# Antibody Fv variants against the REM-1 domain of protein kinase C-like 2

The target is the REM-1 domain of protein kinase C-like 2 from Schizosaccharomyces pombe.

Target sequence: NYDTPLTISKISFLLQQLEFKLSVEEQYRKGIEKMAKLYEREHDRRSIAEAEKKYVESAQKITLLKQALKRYHDLHIE

Starting Fv, numbered sequentially along each chain: VH: QVQLVQSGAEVKKPGASVKVSCKASGYTYWAAPMHWVRQAPGQGLEWMGYIIRELGEIKYNEKFKGKATMTSDTSASTAYMELSSLRSDDTAVYYCARGPSFSGPFHYWGQGTTVTVSS VL: DIVMTQSPSTLSASVGDRVTITCKASQSIDDDLAWYQQKPGKAPKLLISDADKLESGVPSRFSGSGSGTEFTLTISSLQPDDFATYFCQQGDTPPLTFGQGTKLEIK

The two are predicted to dock like this:
Amino acid sequence: NYDTPLTISKISFLLQQLEFKLSVEEQYRKGIEKMAKLYEREHDRRSIAEAEKKYVESAQKITLLKQALKRYHDLHIE
Amino acid sequence: QVQLVQSGAEVKKPGASVKVSCKASGYTYWAAPMHWVRQAPGQGLEWMGYIIRELGEIKYNEKFKGKATMTSDTSASTAYMELSSLRSDDTAVYYCARGPSFSGPFHYWGQGTTVTVSS
Amino acid sequence: DIVMTQSPSTLSASVGDRVTITCKASQSIDDDLAWYQQKPGKAPKLLISDADKLESGVPSRFSGSGSGTEFTLTISSLQPDDFATYFCQQGDTPPLTFGQGTKLEIK
Repeated sequence: NYDTPLTISKISFLLQQLEFKLSVEEQYRKGIEKMAKLYEREHDRRSIAEAEKKYVESAQKITLLKQALKRYHDLHIE
Repeated sequence: QVQLVQSGAEVKKPGASVKVSCKASGYTYWAAPMHWVRQAPGQGLEWMGYIIRELGEIKYNEKFKGKATMTSDTSASTAYMELSSLRSDDTAVYYCARGPSFSGPFHYWGQGTTVTVSS
Repeated sequence: DIVMTQSPSTLSASVGDRVTITCKASQSIDDDLAWYQQKPGKAPKLLISDADKLESGVPSRFSGSGSGTEFTLTISSLQPDDFATYFCQQGDTPPLTFGQGTKLEIK
């Protein structure tokens, strides 16, 4: 069944899931920032370099999640 | 060693624009933010925002949205901040500043760029 | 925005004195508090990070303490080089904010 009530319900659920995933990824990014501070105090350059990779990956995921949220939001706002 | 070298002092008339540069050297973390901080004469420090070139990410302090535009050079470790529609209350020293990595307090500061707006 | 309030705004003291500067945050910032020293015509210099971590090259007469909303910077025995303006800064939540400054003057 492709009816409009079911489609609207699916999109609302997807928006909620995307918002949750975005929230989790933003907290993960903040965690990477905090870990980098600790590695800096220890002068652990290898761990900082690894944190940079994760920071970039997380930022890319955040960008994709924001794009997905905008797409679904634009499709189903009257 | 990390060094932040800023462009020289500027004197401008109201309504003009100015672009301040901040060249970083000795820094290997490209995804880390470069921050801009303002200090008006005899006043405290105000955070203006940051730019992360690698991510194309810019965050402005709401107070400076529309006044400041942050950019960076893809070929050099140089960040820029342009101030538009200058007024006398934009007279200040503008600093670039950075931590050793992605966050933390500002271990490294440029020497400051004095922007004077007078009629 | 997290408001950082320093006290006192101006402090007069003599060489050899013990001085304390207080910084209060409008909400908890855990230990994400830095202290800077600034002399006229110069960029700020970081003294203390994470409320109590003395930065490399900073004299041991400087110390920091506190967590949550109240923080102190202490100079145990003032030296002539210490007369300057001091700022606290929270790094917990953008926009990053500084205290209004404490000018430490020679008596």

All structures and binding outcomes described here are computational predictions, and none has been measured.

## Round 1: VH P100→T

VH P100→T, in CDR-H3, ranks level with the starting design, which remains the reference. Threonine rests against target E40 as proline does, so that contact does not seem to need the ring. Elsewhere, VH Y29 loses its contact with target E52, and VH S103 its hydrogen bond to the backbone of target E33.

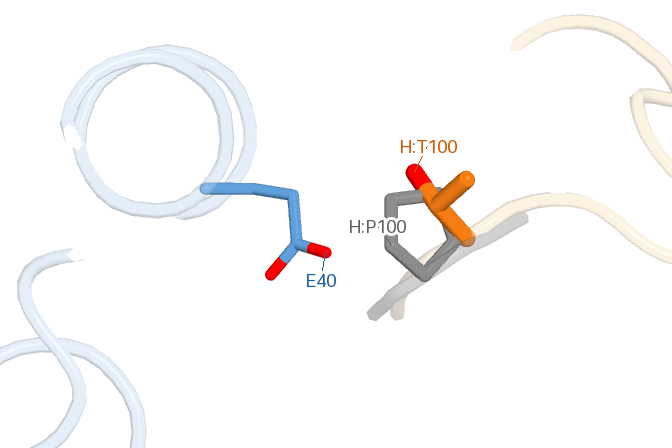
VH P100→T beside target E40, with the old side chain gray, the new one orange and target residues blue. Here and below, any dashes link polar atoms that lie close in one sampled model; some don't hold up in repeat predictions, and the text doesn't count them.

## Round 2: VH S103→K

VH S103→K, in CDR-H3, brings a large predicted loss and is dropped. The small serine lies against target E33 and hydrogen bonds to its backbone. Lysine may be too long for so close an approach, but the variant cannot be placed reliably on the target, leaving the cause uncertain.

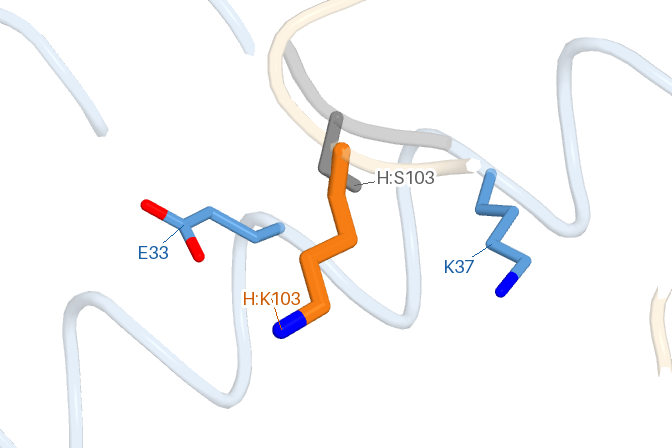
VH S103→K with target E33 and K37.

## Round 3: VH Y29→F/A31→L/S101→N

VH Y29→F/A31→L/S101→N leaves the ranking essentially unchanged and is not kept. In CDR-H1, F29 retains the tyrosine's contact with target E52 but not with I48. L31 extends from target E52 to Y55 and V56, while VH positions 30 and 31 lose their backbone hydrogen bonds to E52. In CDR-H3, N101 hydrogen bonds to target E40, which serine only grazes. These gains and losses may offset one another.

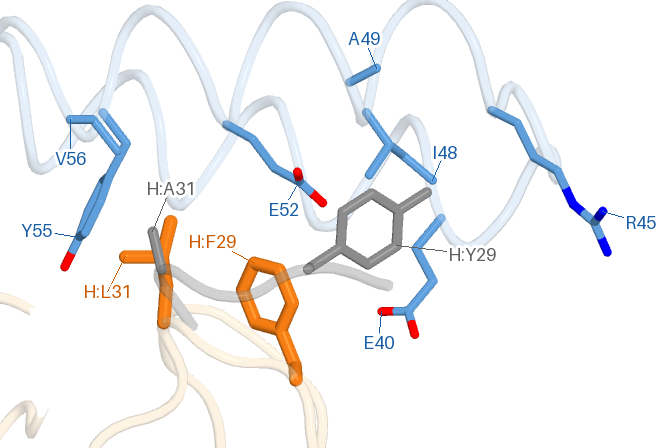
VH Y29→F/A31→L with target residues including I48, E52, Y55 and V56.

## Round 4: VH A31→R

VH A31→R, in CDR-H1, ranks far worse than the reference. Alanine sits against target E52 and hydrogen bonds to it through the backbone, whereas the arginine variant has no dependable pose. Since leucine is tolerated here among the mutations of round 3, arginine's length or charge is a likelier problem than enlargement as such. Alanine stays.

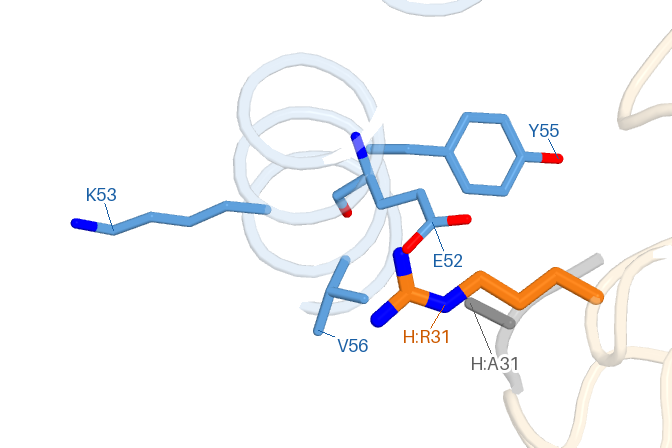
VH A31→R with target E52, K53, Y55 and V56.

## Round 5: VL D50→R/D92→E

VL D50→R/D92→E is computed to be strongly unfavorable and is discarded. In the reference, D50 of CDR-L2 forms salt bridges with target K37 and R41, while D92 of CDR-L3 scarcely reaches target K30. The variant's contacts cannot be assigned with confidence. Repulsion between the new arginine and the basic target patch is plausible, although neither mutation is tested alone.

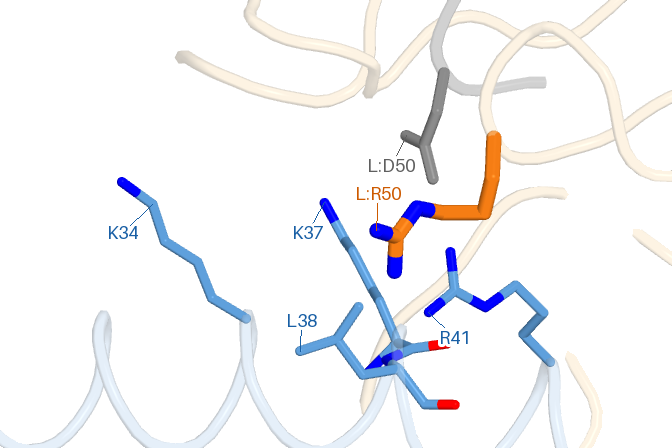
VL D50→R with target K34, K37, L38 and R41.

## Round 6: VL K53→Y

VL K53→Y, in CDR-L2, gives a predicted gain and becomes the reference. Lysine makes only marginal contact with target R41, whereas tyrosine packs against it. The benefit probably comes from replacing a positive charge near that arginine with a neutral aromatic surface, a common partner for its flat guanidinium group.

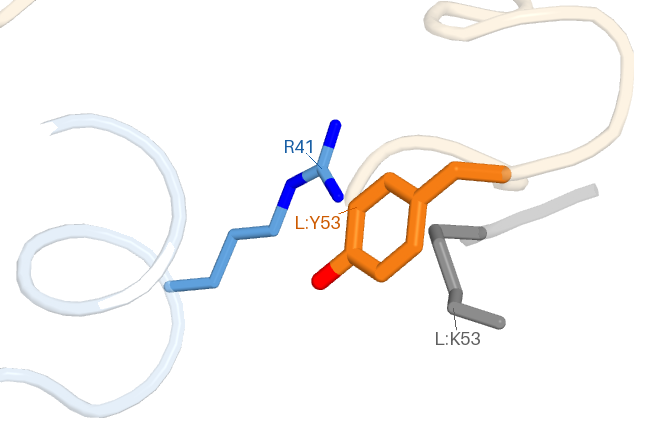
VL K53→Y with target R41.

## Round 7: VH P105→W

With VH P105→W, in CDR-H3, the ranking hardly moves, and the reference stands. Despite its size, tryptophan only brushes target K37, as proline does. VH S101 gains hydrogen bonding to target E40 and VH Y27 meets target R45, but VH W30 loses its backbone hydrogen bond to target E52. Bulk alone appears to offer little here.

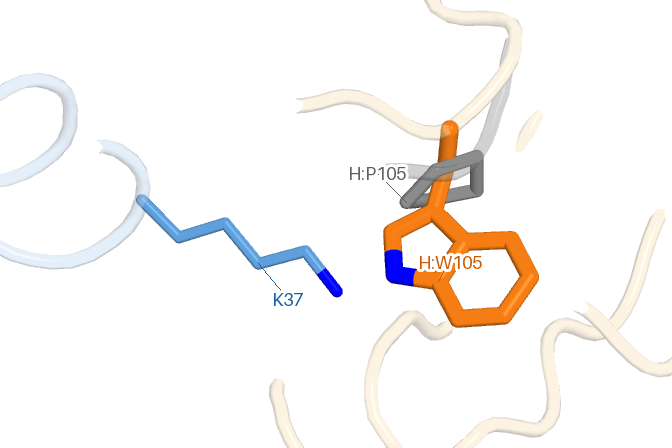
VH P105→W with target K37.

## Round 8: VH W30→R/F102→L

VH W30→R/F102→L ranks slightly better, and both mutations are carried forward. In CDR-H1, R30 keeps the backbone hydrogen bond to target E52 but gives up the packing and side-chain hydrogen bond that tryptophan makes there in the reference. In CDR-H3, L102 still touches target A36, E52 and Y55, though no longer A51. These reduced contacts do not explain the gain, and neither mutation can be credited separately.

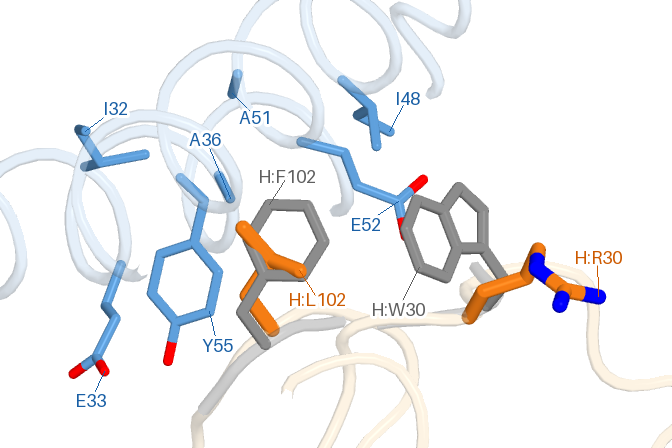
VH W30→R/F102→L with target residues including A36, A51, E52 and Y55.

## Round 9: VH L102→I/P105→R

The CDR-H3 pair VH L102→I/P105→R is computed to be roughly neutral and is not adopted. Isoleucine adds target I32 and A51 to the leucine's contacts. R105 forms a salt bridge with target E40, where proline has no stable partner, but also brings its positive charge close to target R41. That repulsion may cancel some of the benefit.

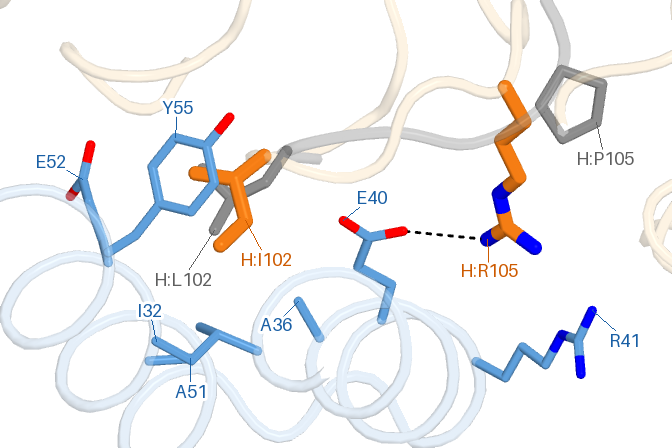
VH L102→I/P105→R with target residues including I32, E40, R41 and A51.

## Round 10: VH L102→I

On its own, VH L102→I produces a large predicted loss, so leucine stays. Leucine lies against target A36, E52 and Y55, but no trustworthy placement emerges for the isoleucine variant. Comparison with round 9 suggests that isoleucine, which branches next to the backbone, is tolerated only with support elsewhere in the loop, there supplied by VH R105.

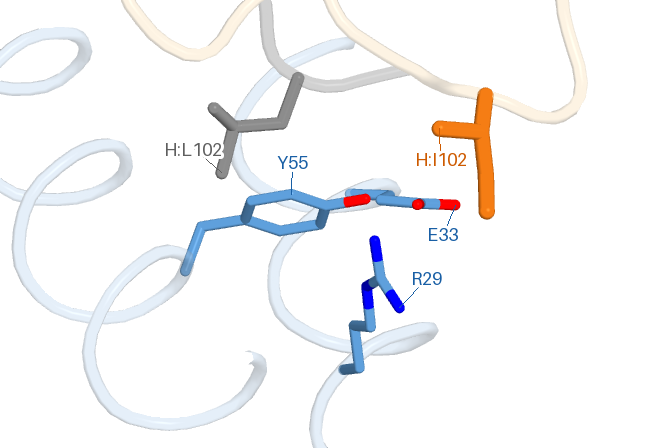
VH L102→I, with the old binder laid onto the new pose, beside target R29, E33 and Y55.

## Round 11: VH L102→I/G104→H/P105→R

VH L102→I/G104→H/P105→R yields a slight predicted gain and becomes the reference. I102 keeps the leucine's contacts with target A36, E52 and Y55 and adds a backbone hydrogen bond to target E40. H104 hydrogen bonds to target E33, whereas glycine merely skims target K37. R105 lies along K37 and forms a salt bridge with E40, though it remains near target R41. VH S101 also gains hydrogen bonds to E40.

Only the histidine distinguishes this variant from that of round 9. It therefore seems to supply the small advantage, perhaps through its own hydrogen bond or by restricting a loop that glycine leaves flexible.

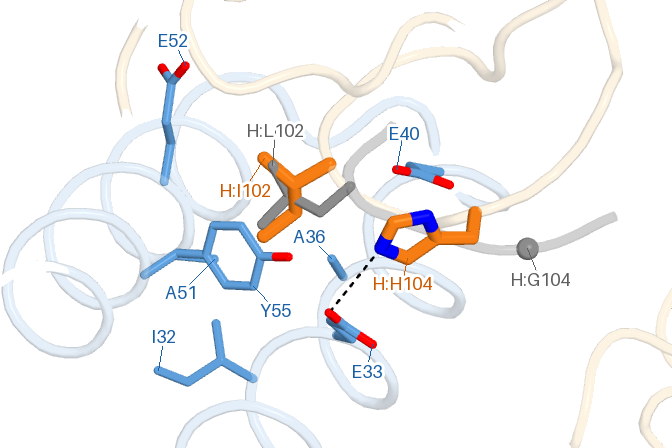
VH L102→I/G104→H with target residues including E33, A36, E40, E52 and Y55.

## Round 12: VH R30→H/VH S103→K/VL Y53→E

VH R30→H/VH S103→K/VL Y53→E ranks far worse and is set aside. In the reference, the VH R30 backbone bonds to target E52, VH S103 hydrogen bonds to target E40, and VL Y53 rests on target R41. The variant's pose is too uncertain to show what replaces these contacts. Lysine at VH 103 is a likely contributor given round 2, but the other mutations may share responsibility.

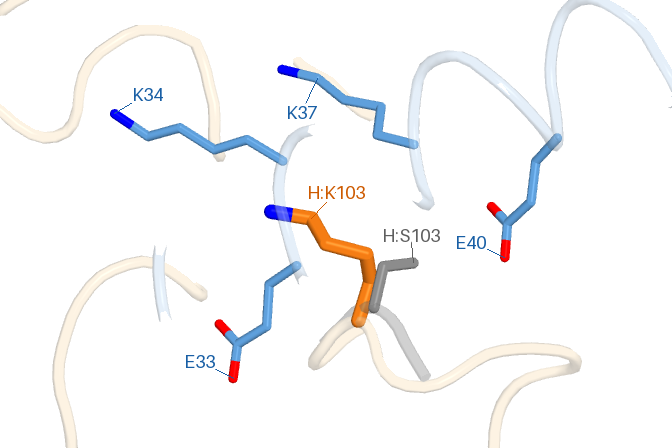
VH S103→K with target E33, K34, K37 and E40.

## Round 13: VL G91→D

VL G91→D, in CDR-L3, is computed to be slightly favorable and joins the reference. Glycine has no persistent target contact, while aspartate forms a salt bridge with target K37. VL D50 loses its own bridge to K37, and VL D32 gains one to target K34. An extra carboxylate appears to suit this basic patch, and the partial exchange of partners may be why the gain is small.

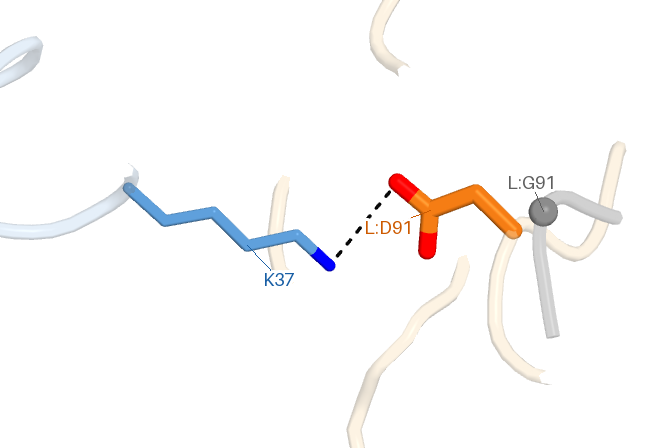
VL G91→D with target K37.

## Round 14: VH P100→R

VH P100→R, in CDR-H3, makes no appreciable difference to the ranking, and proline is retained. Arginine preserves the packing against target E40 and reaches target H43, but forms no salt bridge. Meanwhile VH I102 loses contact with target A51 and E52, which may offset the added reach.

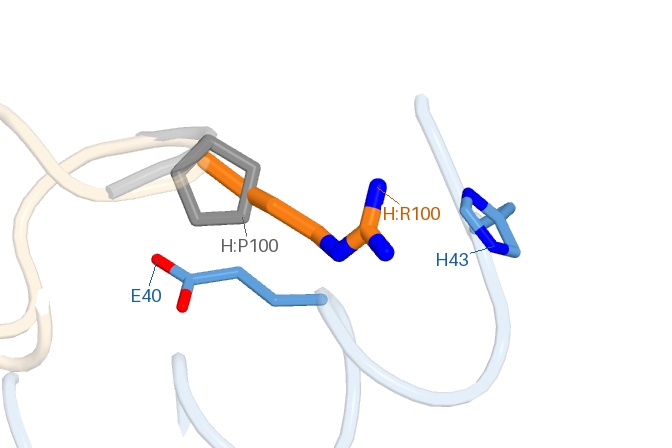
VH P100→R with target E40 and H43.

## Round 15: VH I102→F

VH I102→F, in CDR-H3, ranks on a par with the reference and is not carried forward. Phenylalanine keeps the isoleucine's contacts with target A36, E40, A51, E52 and Y55 and adds I32 and I48. However, VH L55 in CDR-H2 loses its packing against target Y55 and A59. The larger ring seems to redistribute hydrophobic contact without net benefit.

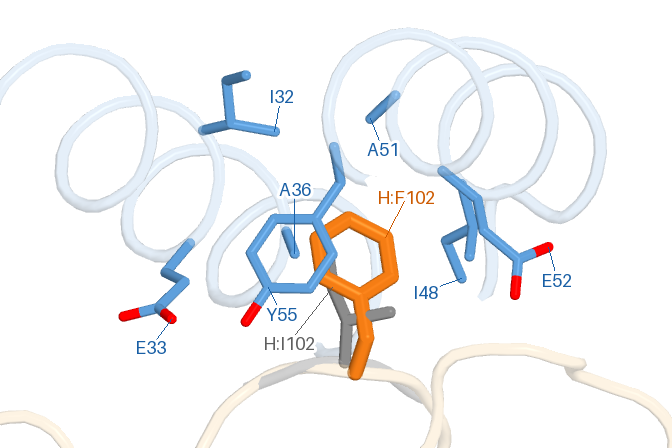
VH I102→F with target residues including I32, A36, I48, A51 and Y55.

## Round 16: VH Y29→F/VH R105→P/VL Y53→T

VH Y29→F/VH R105→P/VL Y53→T results in a large predicted loss and is rejected. VH F29 preserves the tyrosine's contacts with target I48 and E52. Proline at VH 105 removes the salt bridge to target E40 and the contacts with target K37, and VL T53 replaces packing on target R41 with a hydrogen bond. Leaving VH I102 without R105 echoes round 10 and may explain much of the loss, although the mutations are not separated here.

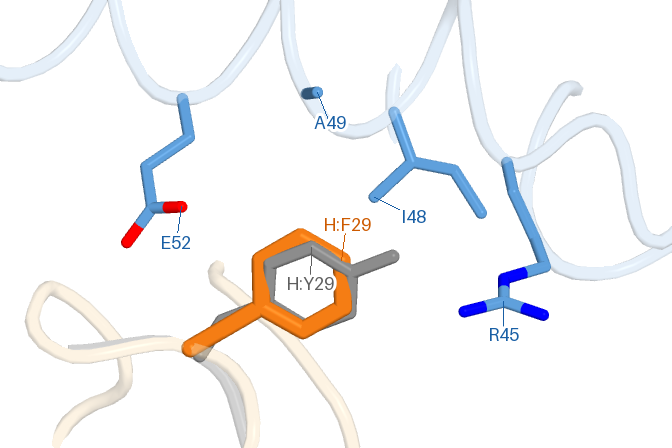
VH Y29→F with target R45, I48, A49 and E52.

## Final design

The reference from round 13 is the best design overall and ranks far better than the start. It carries VH W30→R/F102→I/G104→H/P105→R and VL K53→Y/G91→D.

Final Fv: VH: QVQLVQSGAEVKKPGASVKVSCKASGYTYRAAPMHWVRQAPGQGLEWMGYIIRELGEIKYNEKFKGKATMTSDTSASTAYMELSSLRSDDTAVYYCARGPSISHRFHYWGQGTTVTVSS VL: DIVMTQSPSTLSASVGDRVTITCKASQSIDDDLAWYQQKPGKAPKLLISDADYLESGVPSRFSGSGSGTEFTLTISSLQPDDFATYFCQQDDTPPLTFGQGTKLEIK

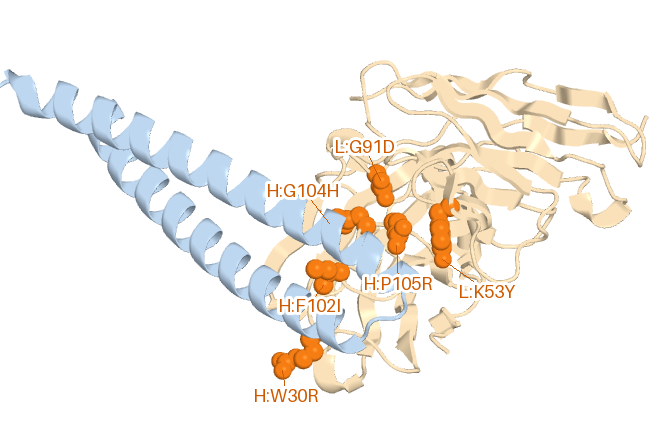
The whole final complex, with the target pale blue, the binder pale orange and side chains that differ from the start as orange spheres.

## What the predictions favor

Opposite the target's basic residues, the predictions favor an acidic VL surface. VL D32 pairs with target K34 and K37, VL D50 with R41, VL D91 with K37, and VL D92 with K30. At VL 53, a tyrosine against target R41 is preferred to lysine.

In CDR-H3, they favor polar contacts to the target's glutamates around a hydrophobic anchor. VH S101, S103 and R105 converge on target E40, and VH H104 bonds to target E33. VH 102 covers target A36, E52 and Y55, where leucine, phenylalanine and isoleucine all serve in suitable backgrounds, the last only alongside VH R105. The rest of the modelled interface comes from VH Y29 against target I48 and E52, the backbone of VH 30 and 31 bonded to target E52, VH L55 on target Y55, V56 and A59, and VH E57 paired with target R29.

The predictions argue against long basic side chains at VH 31 and 103, even though target glutamates lie nearby, and probably against charge reversal at VL 50. Extra reach or bulk alone, as with arginine at VH 100 or tryptophan at VH 105, brings no predicted gain.